Side-chain swaps in a nanobody against a helix-turn-helix protein

The target is a DNA-binding helix-turn-helix protein from Eubacteriales. Its site spans several helices and the loops linking them, and mixes hydrophobic and charged side chains.

Target sequence: MVREKYKSFYARKKKQSAERAYIMEKQKKTWNKIIGENIRRLRISHNETQAELGESIGYGSTTIANYESGERLPDLITAYAIAQRYHVEMEKLMEEDFTNREYKEN

Starting nanobody (VHH): QVKLEESGGGLVQAGGSLRLSCAASERADRIGLIAWFRQAPGAEREFVAVIFWAGGATYYADSVKGRFTISRDNAKVTVYLQMNNLKREDTAVYFCAVRRRQEDPSSGDSLQYWGQGTQVTVSS

Folding the sequences together gives this model.
């Protein structure tokens, strides 16, 4: 269930018109940013450095920085591990923060 | 290269239990995670459970939550999958796989090494 949604975010591409391809690319960047900001917020709220989160999942701090910036999307297993570390459902990692909807800045 | 050896499979009645083992030929501090997957005849391989080595965090597929438990023995570099309340739907070849620790995953997040598999058969 969550696995299929996550794979859809990660793998979605192709077979679209130029206009559709532009829209899909913009949507992909939006999802990467949402997931990255959620990871960053969770990490900071638990008083952890990027190096500490990285160590827990077998990566260095540069990898965590790339996830948080939206440059790289974690794979499914890594995303589940981050969510579990911070005691949230995987679905929450893919959602905009509800409280941030009431503020201009996300 | 990391070698993985699964053991503990077999025939068991529905409602019964089995414990699988996966021994890795790697230093414990070089392991990022070890995961179990399973593949029934004619189906695609599906995720079952994972343990992340440094922190010991675990995660399970919904279909096995509450029934399966993954654990490790750091000294033996071995992972166990305790399977309780087995159902006919759990019949499959079970594979363990390892991802090594990486400073920079530009080469990918993929599971790098896989065992040969051990058969679990649940009869009625």
């Amino acid at each position: 269930m969550v696995r299929e949604k996550y794979k859809s975010f990660y793998a979605r591409k192709k077979k679209q018109s130029a206009e559709r391809a532009y829209i899909m690319e913009k949507q992909k960047k939006t999802w990467n940013k949402i997931i990255g900001e959620n990871i960053r917020r969770l990490r900071i709220s638990h008083n952890e450095t990027q190096a500490e989160l990285g160590e827990s999942i077998g990566y260095g701090s540069t990898t965590i920085a790339n996830y948080e910036s939206g440059e790289r999307l974690p794979d499914l297993i890594t995303a589940y591990a981050i969510a579990q570390r911070y005691h949230v459902e995987m679905e929450k990692l893919m959602e905009e923060d509800f409280t941030n909807r009431e503020y201009k800045e996300n | 290269q990391v070698k993985l050896e699964e053991s503990g499979g077999g025939l068991v009645q529905a409602g019964g239990s089995l414990r699988l083992s996966c021994a890795a030929s790697e230093r414990a501090d070089r392991i990022g995670l070890i995961a179990w997957f399973r593949q029934a005849p004619g189906a695609e391989r599906e995720f079952v459970a994972v343990i992340f080595w440094a922190g010991g965090a675990t995660y399970y597929a919904d279909s096995v939550k509450g029934r399966f438990t993954i654990s490790r023995d750091n000294a033996k570099v071995t992972v166990y999958l305790q399977m309780n309340n087995l159902k006919r739907e759990d019949t499959a070849v079970y594979f363990c796989a390892v991802r090594r620790r990486q400073e920079d995953p530009s080469s990918g997040d993929s599971l790098q090494y896989w065992g040969q598999g051990t058969q679990v058969t649940v009869s009625s």

Nothing here has been tested at the bench: all structures and changes in binding are computed. Numbering runs sequentially along each chain, with no antibody scheme. Each candidate is compared with the parent sequence, meaning the best design so far. Swapped residues always belong to the binder.

1. What follows from Arg99Gly and Ser106Thr, both in CDR3?

Prediction: Affinity falls, and the candidate has no reliable placement. In the parent, Arg99 forms a salt bridge with target Asp75 and hydrogen bonds to target Tyr59, Thr78 and the Ile57 backbone, while Ser106 makes no lasting contact. Losing the arginine's network is the likelier cause, though neither swap is tried alone.

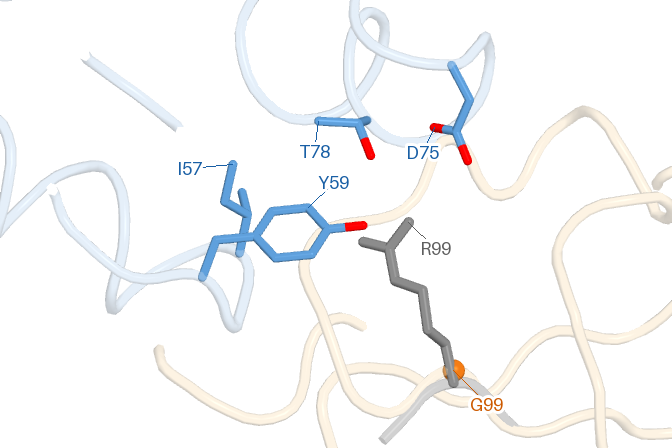
Arg99Gly overlaid on the parent's pose near target Ile57, Tyr59, Asp75 and Thr78, with the old side chain gray, the new orange and target residues blue. Each close-up shows one of several predicted models, with close polar atoms joined by dashes; some don't hold up in repeat predictions, and the text doesn't count them.

2. How does the binder fare with Gly32Ser in CDR1 and Tyr59Met in CDR2?

Prediction: It is expected to be a stronger binder. Where Gly32 only grazes target Gly58, serine hydrogen-bonds to the target's Ile57 backbone. Flexible Met59 keeps the tyrosine's contact with target Tyr80 and adds Ile77. The pose shifts too: binder Gly55 gains a backbone bond to target Ser56 and binder Ala57 meets target Ala81, while some CDR3 hydrogen bonds disappear. The credit cannot be divided, and both swaps enter the parent sequence.

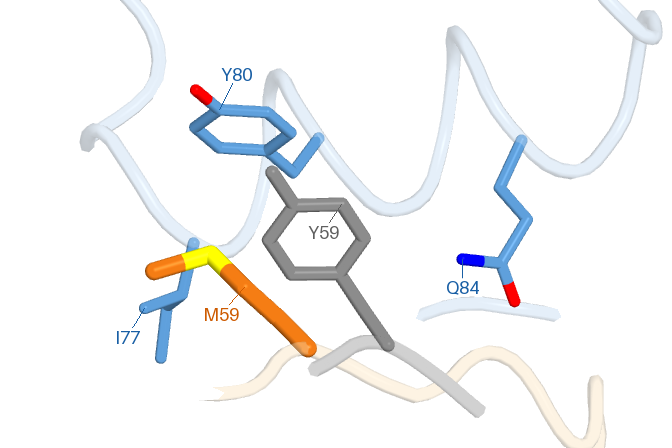
Tyr59Met beside target Ile77, Tyr80 and Gln84.

3. What does Met59Leu do in CDR2?

Prediction: It is predicted to impair binding severely. Met59 lies against target Ile77 and Tyr80, but with leucine the model finds no convincing complex. Both side chains are hydrophobic, so a difference in shape may matter.

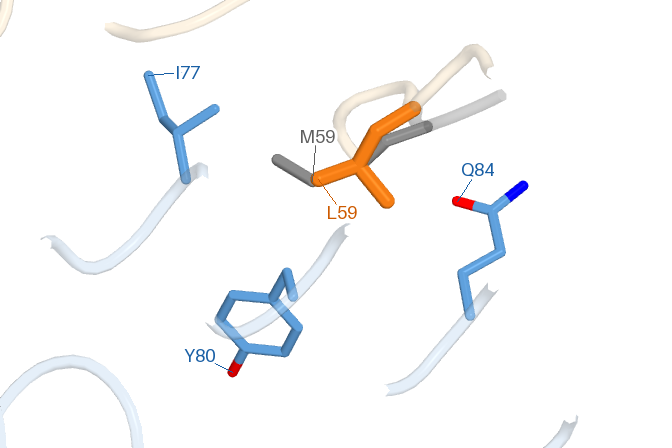
Met59Leu beside target Ile77, Tyr80 and Gln84.

4. What if Met59Leu comes with Pro105Asp in CDR3?

Prediction: Affinity is about level with the parent's, so the parent stays. Leu59 now touches target Ile77 and Tyr80, as methionine does. Pro105 rests against target Tyr59, Thr63 and Arg72; aspartate instead forms a salt bridge with Arg72 and hydrogen bonds to target Thr63 and Asn66. Compared with candidate 3, these polar links seem to offset the leucine, which evidently can fit.

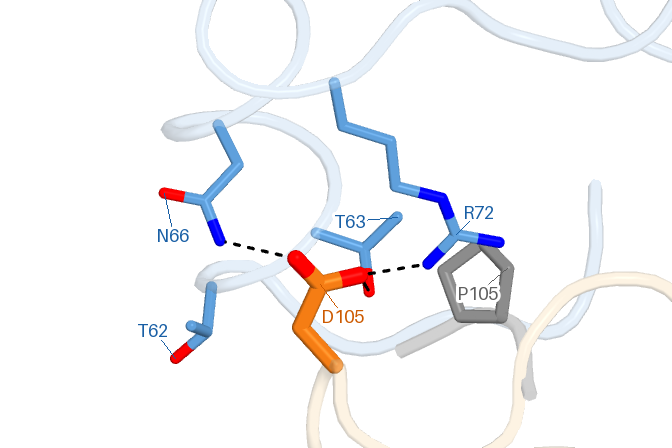
Pro105Asp near target Thr62, Thr63, Asn66 and Arg72, with the old binder overlaid on the new pose.

5. What is the effect of Asp104Gly in CDR3?

Prediction: The swap is predicted to be very harmful, leaving the binding mode uncertain. Asp104 hydrogen-bonds to target Thr63. Glycine removes that side chain and may also make the loop too floppy to hold its shape.

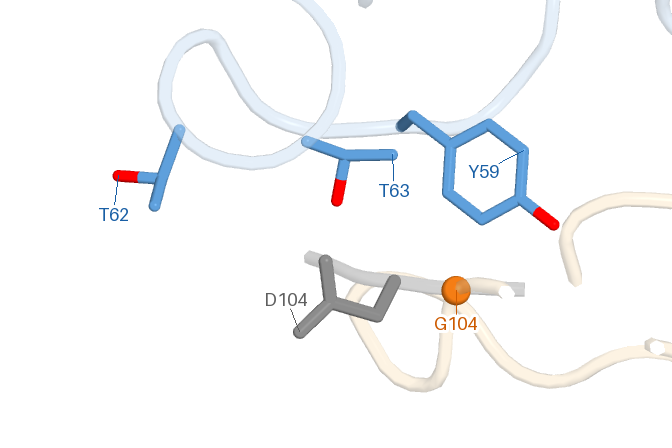
Asp104Gly near target Tyr59, Thr62 and Thr63.

6. How do Ser32Met in CDR1 and Met59Gln in CDR2 play out?

Prediction: Predicted affinity falls sharply, and no dependable complex emerges. Methionine lacks the hydroxyl that Ser32 can offer the target's Ile57 backbone, and it needs more room. Glutamine puts a polar amide where Met59 meets target Ile77 and Tyr80. Either could be responsible.

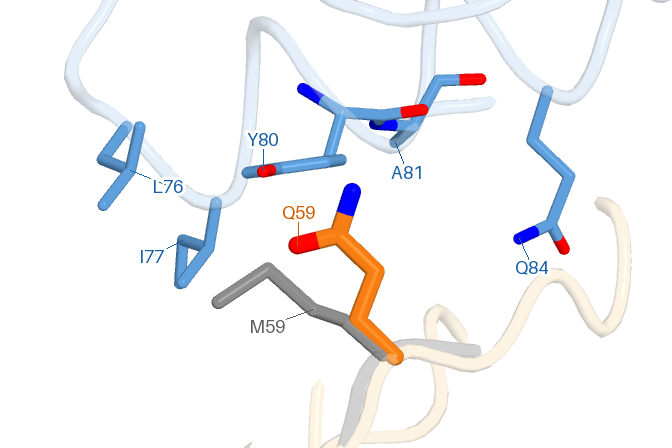
Met59Gln overlaid on the parent's pose near target Leu76, Ile77, Tyr80, Ala81 and Gln84.

7. Where does Pro105Gln in CDR3 leave the design?

Prediction: The swap is predicted to be harmless but brings no gain, and it is not kept. Glutamine preserves proline's contacts with target Tyr59 and Arg72 and adds hydrogen bonds to target Tyr67 and the Leu73 backbone. These may only repay the cost of shedding water and losing proline's rigidity.

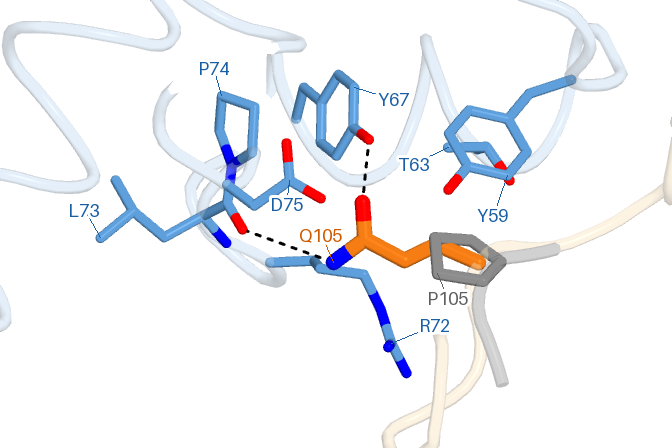
Pro105Gln among target Tyr59, Thr63, Tyr67, Arg72 and Leu73.

8. What comes of Phe52Leu in CDR2 with Pro105Met in CDR3?

Prediction: A much weaker binder is expected, with no settled position on the target. Phe52 covers target Ile57, Ile77 and Ala81, a hydrophobic patch that leucine may fill poorly. Pro105, beside target Tyr59 and Arg72, has proved replaceable, but only by polar residues, so methionine remains a suspect too.

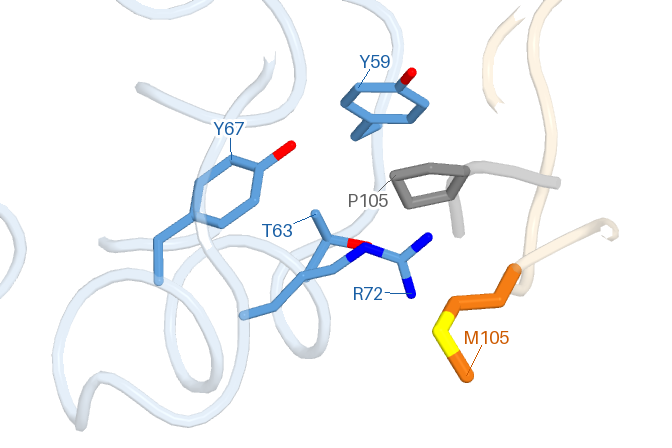
Pro105Met overlaid on the parent's pose near target Tyr59, Thr63, Tyr67 and Arg72.

9. What happens with Ser32Thr in CDR1 and Gly56Met in CDR2?

Prediction: Affinity is far lower, and the docking becomes unreliable. Threonine keeps a hydroxyl but adds a methyl where Ser32 bonds to the target's Ile57 backbone. Gly56 only brushes target Gln84, and a side chain there could disturb the CDR2 turn. Crowding at either place is plausible.

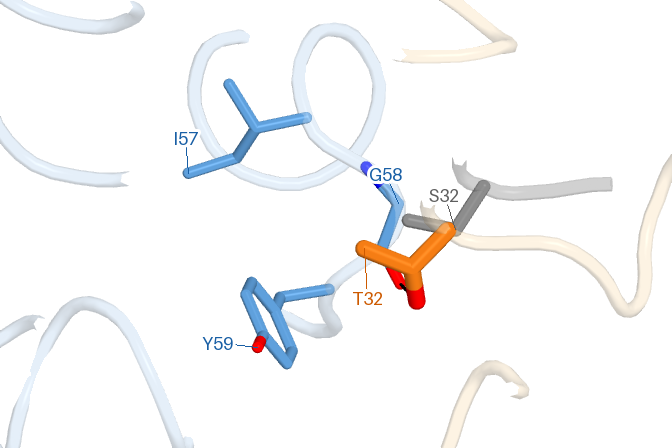
Ser32Thr near target Ile57, Gly58 and Tyr59.

10. How does binding respond to Ala57Ile in CDR2 and Arg101Lys in CDR3?

Prediction: The pair is predicted to impair binding greatly, and the model cannot place the candidate with confidence. Binder Ala57 sits against target Ala81, perhaps too closely for isoleucine. Arg101 touches target Gly58 and holds Glu55 through both a salt bridge and a backbone hydrogen bond. Lysine keeps the charge but may not reproduce that double grip.

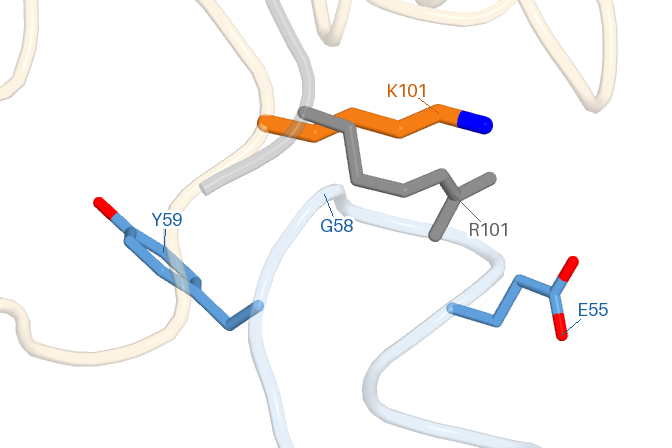
Arg101Lys near target Glu55, Gly58 and Tyr59.

11. What results from Ser32Gly in CDR1 and Ala54Lys in CDR2?

Prediction: Predicted affinity rises. Ala54 scarcely reaches target Glu55 and Ser56, whereas lysine lies along Glu55 and forms a salt bridge with it. Restoring Gly32 gives up the hydrogen bond to the target's Ile57 backbone, and binder Arg99 and Arg101 also lose bonds to the target backbone. The new charge pair probably outweighs these losses, although it is not isolated. Both swaps are carried forward.

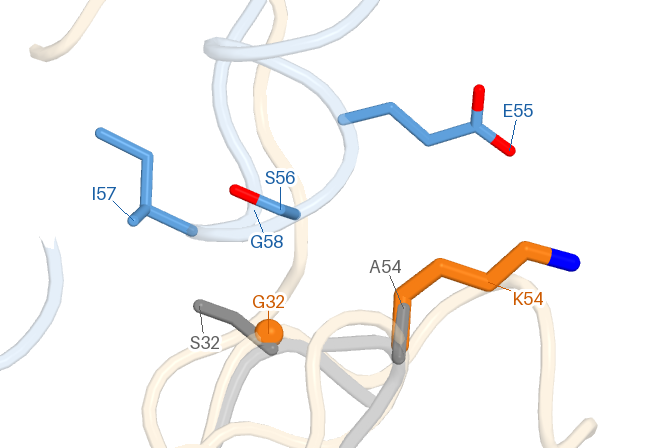
Ala54Lys and Ser32Gly near target Glu55, Ser56, Ile57 and Gly58.

12. What do Ala57Leu in CDR2 and Ser106Trp in CDR3 bring?

Prediction: Together they are predicted to be very harmful, and no trustworthy pose remains. Leucine adds bulk where binder Ala57 meets target Ala81, echoing candidate 10. Tryptophan puts a large ring where the Ser106 backbone now bonds to target Arg72. Either may be too big.

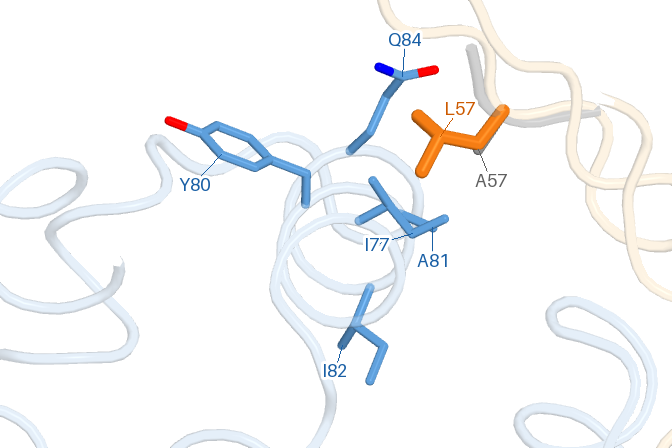
Ala57Leu overlaid on the parent's pose near target Ile77, Tyr80, Ala81 and Gln84.

13. How does the design fare with Gly32Tyr in CDR1 and Val50Trp in CDR2?

Prediction: It is expected to be a far weaker binder, and its orientation is unresolved. Gly32 makes only glancing contact with target Gly58, as does Val50 with target Ile77. Light contact need not mean spare room, and two large aromatics may hold the surfaces apart.

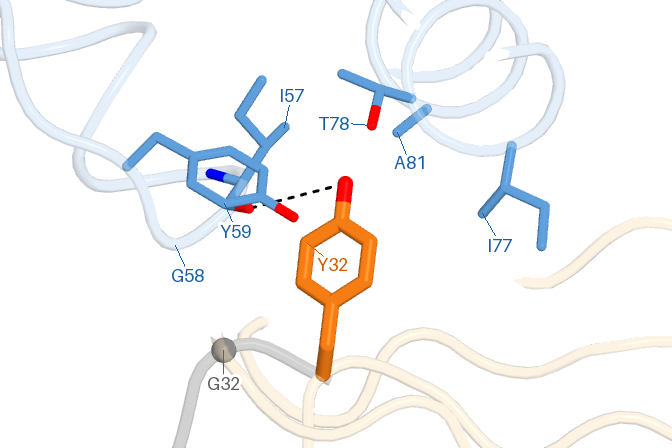
Gly32Tyr near target Ile57, Gly58, Tyr59 and Ile77.

14. What follows from Leu111Phe in CDR3?

Prediction: The swap is predicted to improve binding. Leu111 has no consistent contact, but phenylalanine reaches target Ile77, probably burying more of that hydrophobic side chain. Binder Met59 also gains contact with target Arg3, and binder Arg101 regains its bond to the target's Glu55 backbone. Phe111 joins the parent sequence.

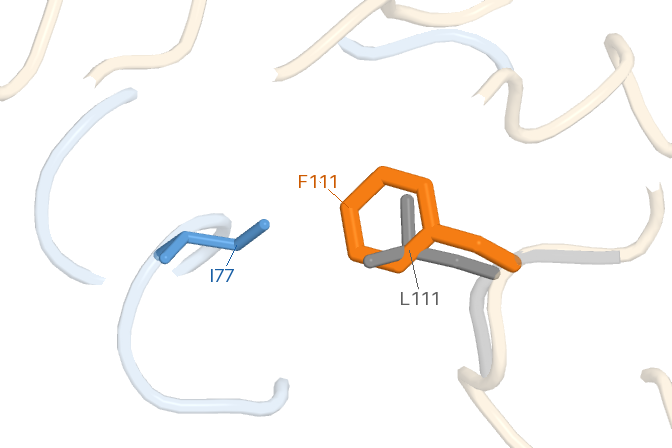
Leu111Phe beside target Ile77.

15. What does Ala57Pro do in CDR2?

Prediction: Predicted affinity is much lower. Proline keeps alanine's contact with target Ala81 and adds Gln84. However, binder Gly55 loses its backbone bond to target Ser56, binder Leu33 leaves target Ile77, and binder Met59 leaves target Arg3. The rigid ring probably reshapes or displaces CDR2.

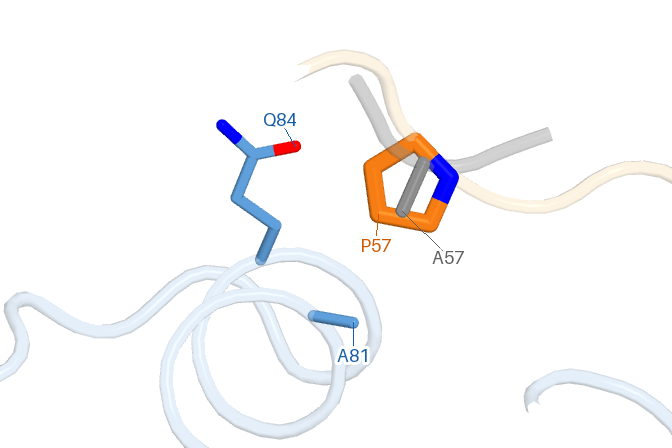
Ala57Pro beside target Ala81 and Gln84.

16. What is the effect of Phe52Trp and Lys54Phe, both in CDR2?

Prediction: Affinity falls steeply, and the model offers no credible arrangement. Phe52 fits among target Ile57, Ile77, Thr78 and Ala81, where tryptophan may be too large. Phenylalanine cannot make Lys54's salt bridge with target Glu55. The two effects cannot be separated.

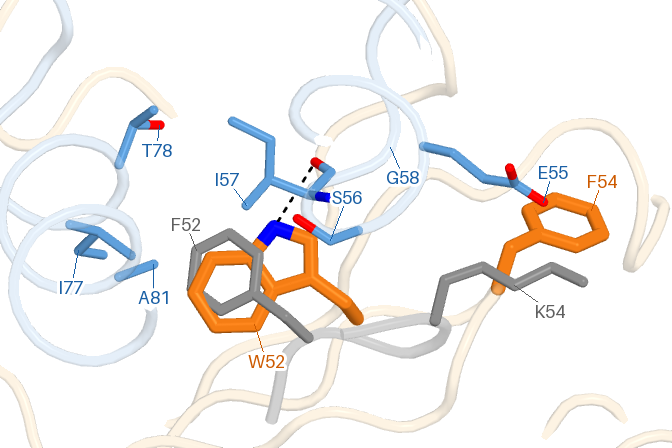
Phe52Trp and Lys54Phe near target Glu55, Ile57, Ile77, Thr78 and Ala81.

The best design is candidate 14, which differs from the start by Ala54Lys, Tyr59Met and Leu111Phe. Its interface is modelled with confidence, and its predicted affinity is far higher than the start's.

Final sequence: QVKLEESGGGLVQAGGSLRLSCAASERADRIGLIAWFRQAPGAEREFVAVIFWKGGATMYADSVKGRFTISRDNAKVTVYLQMNNLKREDTAVYFCAVRRRQEDPSSGDSFQYWGQGTQVTVSS

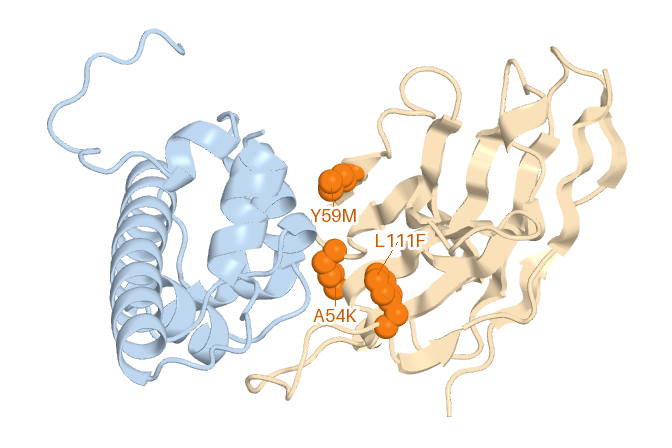
The final complex, with the target pale blue, the binder pale orange and side chains that differ from the start as orange spheres.

The predictions favor a binder that surrounds target Ile77 with hydrophobic side chains, here Leu33, Val50, Phe52, Met59 and Phe111, with Met59 also covering target Tyr80. They favor positive charges facing the target's acids: binder Lys54 and Arg101 at Glu55, and binder Arg99 at Asp75. Backbone hydrogen bonds complete the fit, from binder Gly55 to target Ser56 and from binder Gln102 to target Gly58 and Gly60. Binder position 104 does better with aspartate than glycine, while 105 accepts proline or glutamine, and aspartate at least alongside Leu59.

On the binder, the predictions argue against proline at 57 and against leucine alone at 59. More tentatively, since these swaps come only in pairs, they disfavor replacing Phe52, Arg99 or Arg101, and adding bulk at 50 or 56. With the same caution, they favor keeping small residues against the target's surface: glycine or serine at binder position 32, and alanine at binder position 57, opposite target Ala81.